Interviewer: The target is chorismate mutase, with this sequence: MTATKLPADCETKDDVRAEIDRIDHALIELFAERHAYVTRMAEIKTDPHEAYVPARIEAIVAKVRERALALDLDEDQAELLWRTLIDWNINYEKGIITARTRKK

The starting binder is a nanobody: EVQLVESGGGLVQPGGSLRLSCAASGGTISTGVVGWFRQAPGKEREFVAAIRPSKGTTAYADSVKGRFTISADNSKNTAYLQMNSLKPEDTAVYYCAKTGWSSYPDWGQGTLVTVSS

Folding the sequences together gives this model.
């Protein structure tokens, strides 16, 4: 495996693209891991209404905004990404819970 | 290019307070993020606090939450770090940095804070 080039050491577009591709691969693996926990949460919940927890959503967003700023990442960008992810997760959980409870 | 100069360091007893300043020239602090970092001898530089002056958004390392407060005065083009309840482990050279510190570091010379009896 070749050594990672720091952003300042990238001299060509191909250098940058190679590092972005490496990062995107790692990000997808983390999203897949995160998704497994969301699935498990849907198995634990008994009522589709439980998938939407506004206080928890705002707490998550506050944490990612704070962490983004600390890492020199735009906090509005982080919020946009996480709200999109959370909205998808809520609908996913509702679907699983609804399908399970309708069998009764 | 934005130039940053740290000041306000010194010797202080445990429990004391200091206020650090990060004065900018050649550009404004209002259009990005200003961060404070610190480095103790033989240790890695670590994040302390950051502010986006245009939004007032702040972040703090867990080790300083509740004791340190970052602020900015756009009219003076200066960011501040108010350090209260200082501990010996806060002893370090403190640096301020502007947006881009992760990719294109542009550290000032730093200001020494010593917390000792």
């Amino acid at each position: 495996m070749t050594a990672t080039k720091l952003p300042a050491d990238c001299e060509t577009k191909d250098d940058v693209r190679a590092e972005i591709d490496r990062i995107d691969h790692a990000l997808i693996e983390l999203f897949a891991e995160r998704h497994a926990y969301v699935t498990r949460m849907a198995e634990i919940k008994t009522d589709p209404h439980e998938a939407y927890v506004p206080a928890r959503i705002e707490a998550i967003v506050a944490k990612v905004r704070e962490r983004a700023l600390a890492l020199d990442l735009d906090e509005d960008q982080a919020e946009l990404l996480w709200r999109t992810l959370i909205d998808w997760n809520i609908n996913y959980e509702k679907g699983i819970i609804t399908a399970r409870t309708r069998k009764k | 290019e934005v130039q940053l100069v740290e000041s306000g360091g010194g010797l202080v007893q445990p429990g004391g307070s200091l206020r650090l300043s990060c004065a900018a020239s050649g550009g404004t602090i209002s259009t990005g993020v200003v961060g404070w970092f610190r480095q103790a001898p033989g240790k890695e530089r670590e994040f302390v606090a950051a502010i986006r002056p245009s939004k007032g958004t702040t972040a703090y390392a867990d080790s300083v939450k509740g004791r340190f407060t970052i602020s900015a005065d756009n009219s003076k083009n200066t960011a501040y770090l108010q350090m209260n309840s200082l501990k010996p482990e806060d002893t370090a050279v403190y640096y301020c940095a502007k947006t881009g510190w992760s990719s294109y570091p542009d550290w000032g010379q730093g200001t020494l804070v010593t917390v000792s009896s």

Where do they meet?

Designer: On an acidic stretch of the target, where a helix bearing E66, L69 and A70 leads through a loop with D72 and D74 to E75 and D76. The binder uses all three CDRs and some framework, including a salt bridge from its K65 to target E66. Numbering runs sequentially along each chain. All structures and binding effects here are computed predictions, not measurements.

Interviewer: Each variant is compared with the best design so far, the template. What happens with A59E and T99D?

Designer: Binder A59, in CDR2, rests against target E66, L69 and A70, while T99 in CDR3 grazes D72. The variant scores below the template and has no reliable pose. Both mutations put negative charge near target carboxylates, so repulsion is plausible, though their effects can't be separated.

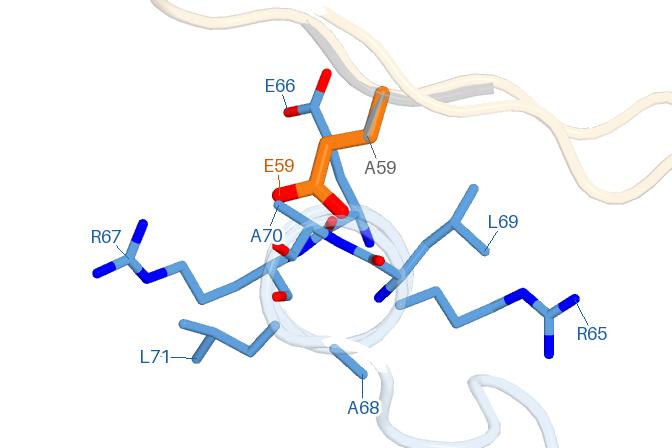
A59E near target E66, L69 and A70, with the old side chain gray, the new one orange and target residues blue. These views use one predicted model apiece and draw its polar contacts as dashes; the text goes by what most predictions agree on, which may be fewer bonds.

Interviewer: And A50D with T57S?

Designer: Both are in CDR2. A50 brushes target L69, while T57 packs against L69 and E75 and hydrogen-bonds to E75. This pair ranks worse, and its placement is uncertain. Aspartate may be costly to bury beside a leucine, and serine gives up a methyl group for packing.

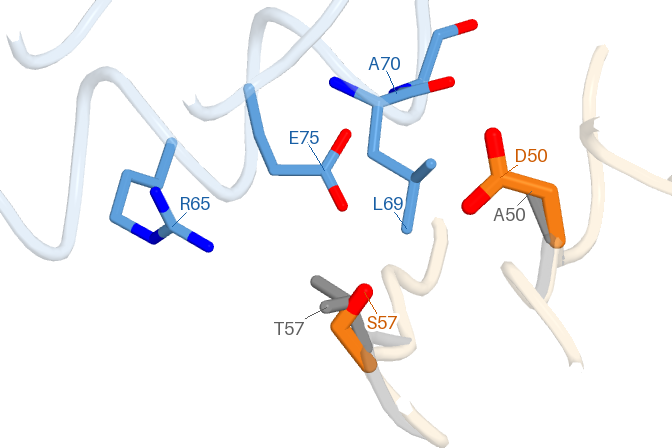
T57S and A50D with target R65, L69, A70 and E75.

Interviewer: What about R52S alone?

Designer: R52, in CDR2, forms salt bridges with target D74 and E75 and lies against E75. Serine is inferior by the score, with no dependable pose. It presumably lacks the reach and charge to engage those acids.

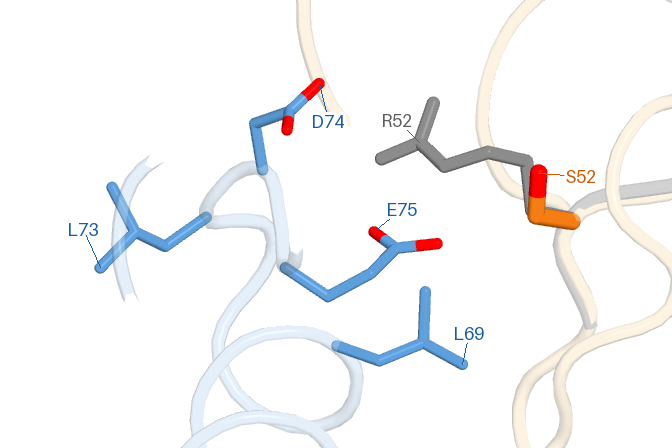
R52S beside target L73, D74 and E75.

Interviewer: Suppose R52N comes with K55H?

Designer: That replaces the same arginine and the CDR2 lysine that pairs with target D76. The variant ranks worse and finds no clear position. Asparagine is neutral and histidine mostly so, which probably weakens the attraction to the acidic patch.

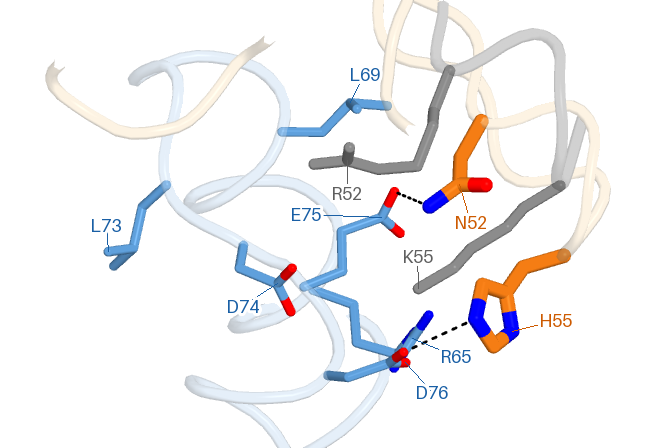
R52N and K55H near target D74, E75 and D76.

Interviewer: How do V33L and G100F fare?

Designer: V33, in CDR1, sits against target L69, and the backbone of G100, in CDR3, hydrogen-bonds to D72. Together the mutations score below the template, leaving the pose unresolved. Either larger side chain might crowd the interface, or the loop may need glycine's flexibility in this design.

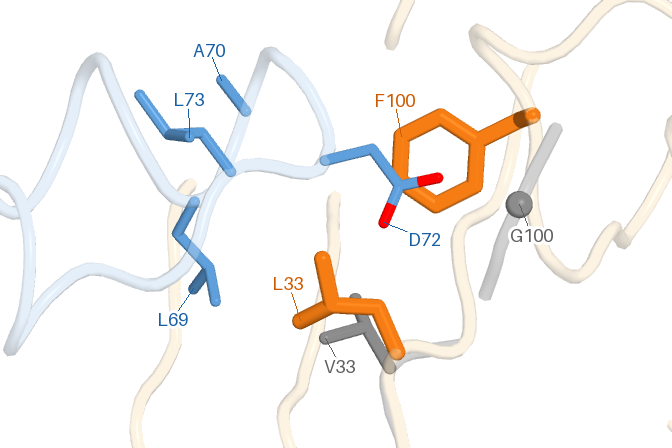
V33L and G100F with target L69, A70 and D72.

Interviewer: Next, A50Q, T57K and S102K?

Designer: A50 lightly touches target L69, T57 contacts L69 and E75, and S102 in CDR3 skims L71 and D72. By the score this variant is inferior, and no trustworthy pose emerges. Long polar side chains may fit poorly around L69, even when their charge complements the target.

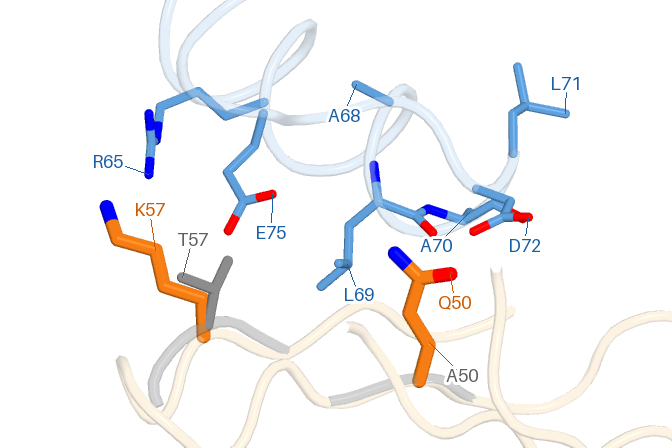
T57K and A50Q near target L69, A70 and E75.

Interviewer: What does R52I do?

Designer: It removes the arginine that bridges to target D74 and E75, and the variant ranks worse. There is no firm pose to inspect. Isoleucine offers a greasy surface, which seems no substitute for positive charge here.

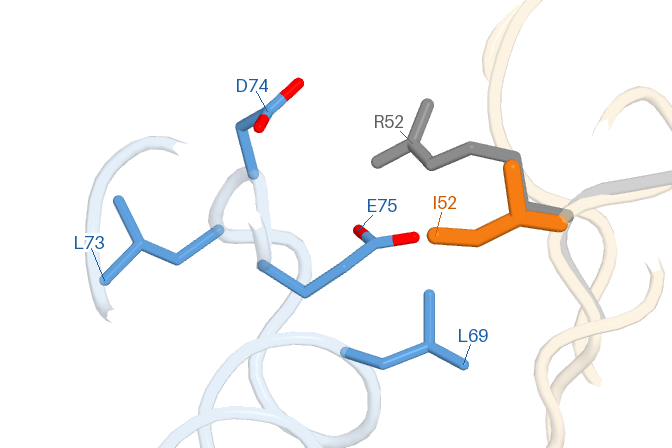
R52I beside target L69, D74 and E75.

Interviewer: And A50V with T57H?

Designer: The alanine only just reaches target L69, and the threonine contacts both L69 and E75. This variant scores above the template and replaces it. V50 now packs against L69, while H57 keeps the hydrogen bond and packing with E75 but leaves L69.

The pose also shifts. Binder V33 moves from L69 to D72, F47 loses A70, and A59 loses L69. R52 gains a salt bridge to D72 and a hydrogen bond to the L73 backbone. A compact hydrophobic group probably suits L69, but the gain belongs to the pair and may owe something to the shift.

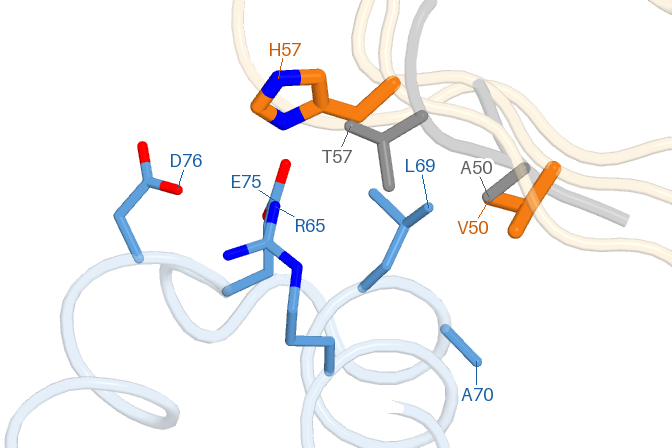
T57H and A50V with target L69, A70 and E75.

Interviewer: From there, what about H57S, G100E and W101F?

Designer: H57 holds target E75. G100 now grazes L71 and D72, and W101 in CDR3 lies against P7 and makes a backbone-to-backbone hydrogen bond with L71. The variant is inferior by the score. S57 still bonds to E75 and also packs on L69, E100 brushes D72, and F101 trades the tryptophan's contacts for a backbone hydrogen bond to D72. Acid beside acid, or losing P7, could explain the drop.

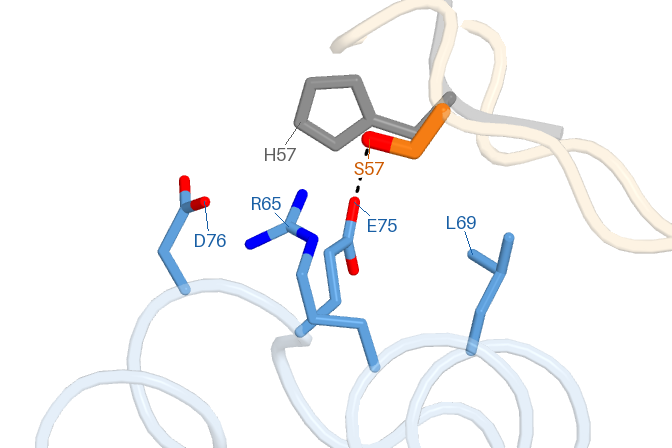
H57S near target L69, E75 and D76.

Interviewer: What happens with S103R?

Designer: S103, in CDR3, has no lasting contact with the target. The variant ranks about level with the template, which stays. The arginine finds no steady partner either, so its charge apparently adds little.

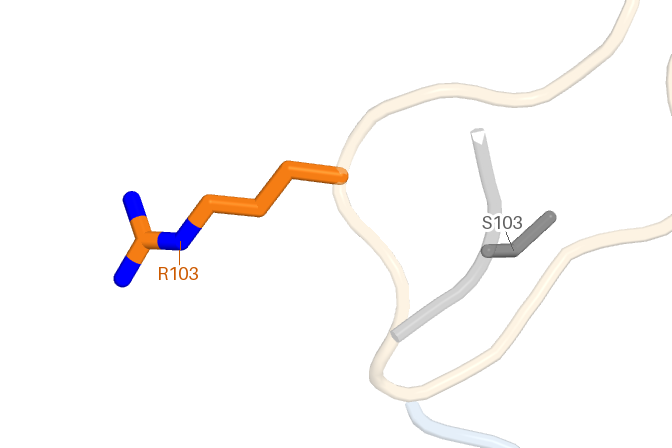
S103R, with no target residue near enough to draw.

Interviewer: And G100K, W101Y and S103R together?

Designer: Again, G100 skims target L71 and D72, W101 touches P7 and the L71 backbone, and S103 has no steady partner. This combination ranks better and becomes the template. Y101 packs against both P7 and A8, while K100 and R103 make no persistent contact. Binder V50 extends its packing to A70, and T99 now hydrogen-bonds to D72 and rests against it. CDR3 may be better seated, though no single mutation can take the credit.

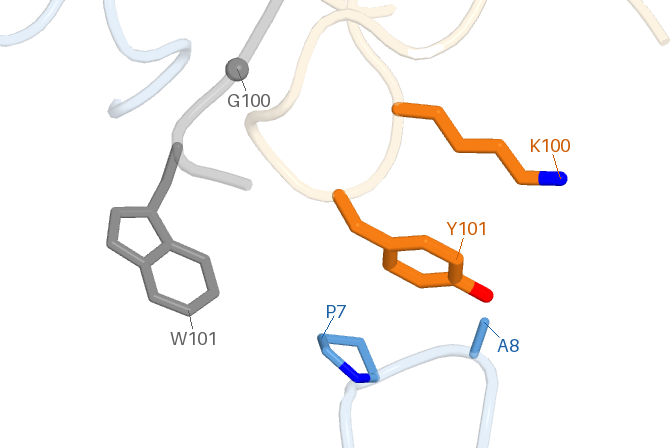
W101Y and G100K with target P7 and A8.

Interviewer: How does R52Y fare?

Designer: In this template, R52 bridges to target D72 and E75 and hydrogen-bonds to the L73 backbone. Tyrosine scores far below it, with no credible pose. As with serine and isoleucine, the likely problem is that a neutral side chain cannot balance those acids.

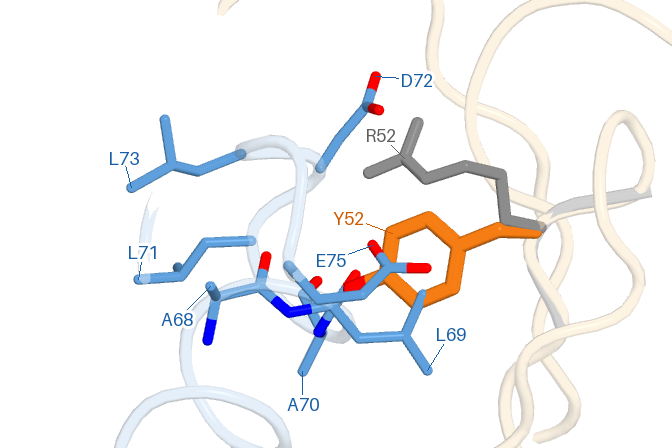
R52Y among target D72, L73 and E75.

Interviewer: What about Y101P?

Designer: The tyrosine lies against target P7 and A8. With proline, the variant ranks far worse. P101 only grazes P7 and D72. Binder S102 loses its hydrogen bonds to the L71 and D72 backbone, and Y104 loses its bond to the A70 backbone, packing on L6 instead. Proline probably both removes the aromatic surface and bends CDR3 out of register.

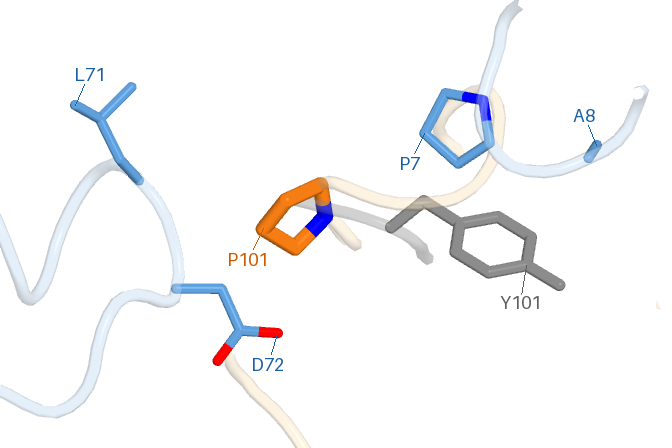
Y101P near target P7, A8 and D72.

Interviewer: And V50M, R52M and Y104F?

Designer: V50 packs against target L69 and A70, R52 engages D72, L73 and E75, and Y104 in CDR3 bonds to the A70 backbone. The variant is far inferior by the score and has no settled pose. Losing arginine's charge could be enough, but the longer side chain at 50 and the missing hydroxyl at 104 may contribute.

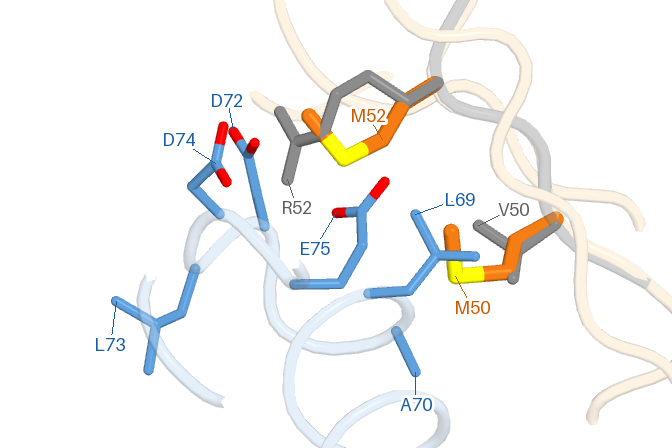
R52M and V50M with target L69, A70, D72 and E75.

Interviewer: What does Y104I do by itself?

Designer: It replaces the tyrosine that hydrogen-bonds to the backbone of target A70, and it scores below the template. I104 makes no stable contact. Binder R52 gains packing on E75, but T99 loses its hydrogen bond to D72, and S102 its bond to that residue's backbone. The tyrosine thus seems to help hold its neighbors in place.

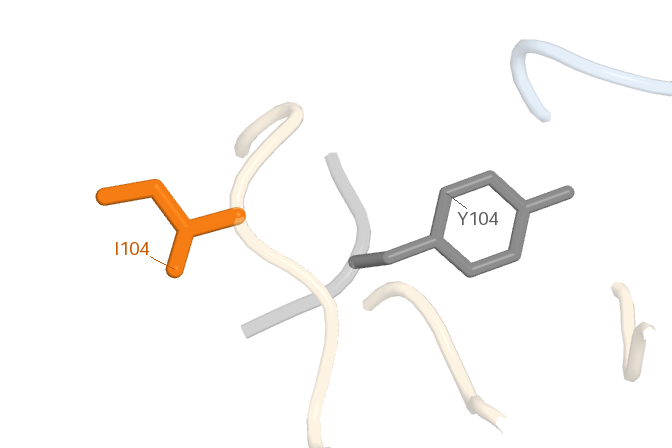
Y104I, with no target residue within drawing range.

Interviewer: How about K55F with T99S?

Designer: K55 forms salt bridges with target D74 and D76, and T99 packs against and hydrogen-bonds to D72. This pair ranks far worse, and the pose is unreliable. Phenylalanine cannot pair with acids, making it the likelier cause, although serine also sacrifices some packing surface.

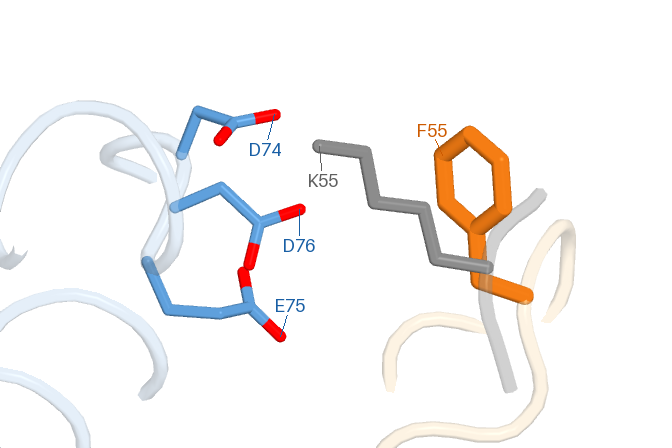
K55F beside target D74, E75 and D76.

Interviewer: And P105L?

Designer: P105, in CDR3, has no steady contact with the target. The variant is superior by the score and takes over as the template. L105 has no steady contact either, but binder F47 regains its packing on A70, and S102 packs against D72 while losing its bond to the L71 backbone. Removing proline may let the loop relax, though the contacts don't establish why it helps.

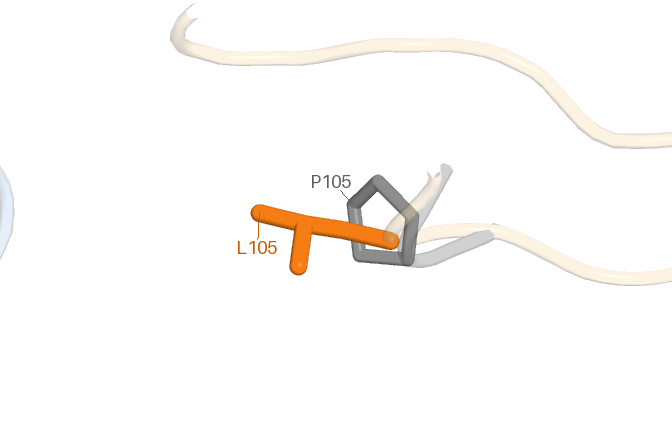
P105L, with no target residue close enough to show.

Interviewer: Which design is best overall?

Designer: That last variant, which carries A50V, T57H, G100K, W101Y, S103R and P105L. It ranks far better than the start, and its predicted interface is moderately confident.

Its sequence is: EVQLVESGGGLVQPGGSLRLSCAASGGTISTGVVGWFRQAPGKEREFVAVIRPSKGHTAYADSVKGRFTISADNSKNTAYLQMNSLKPEDTAVYYCAKTKYSRYLDWGQGTLVTVSS

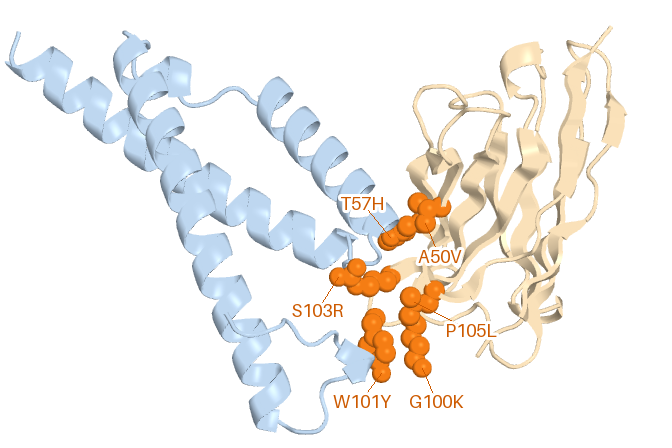
The final complex, with the target pale blue, the binder pale orange and side chains that differ from the start as orange spheres.

Interviewer: So what does this target want from a binder?

Designer: The predictions favor well-placed positive charge. The clearest case is binder R52, facing target D72 and E75. K55 pairs with D74 and D76, and framework K65 with E66, though K65 is untested. Histidine at 57 supplies a hydrogen bond to E75.

They also favor compact hydrophobic packing on target L69 and A70, from V50 with F47 alongside, and an aromatic side chain at 101, here tyrosine, against P7 and A8. The hydroxyl-bearing T99, S102 and Y104 provide hydrogen bonds to D72 and the nearby backbone, and leucine is preferred to proline at 105.

They disfavor neutral replacements for R52, proline at 101 and isoleucine at 104. On weaker evidence from combined mutations, they also argue against removing the charge at 55, putting long or polar side chains at 50, and adding acids opposite this already acidic surface.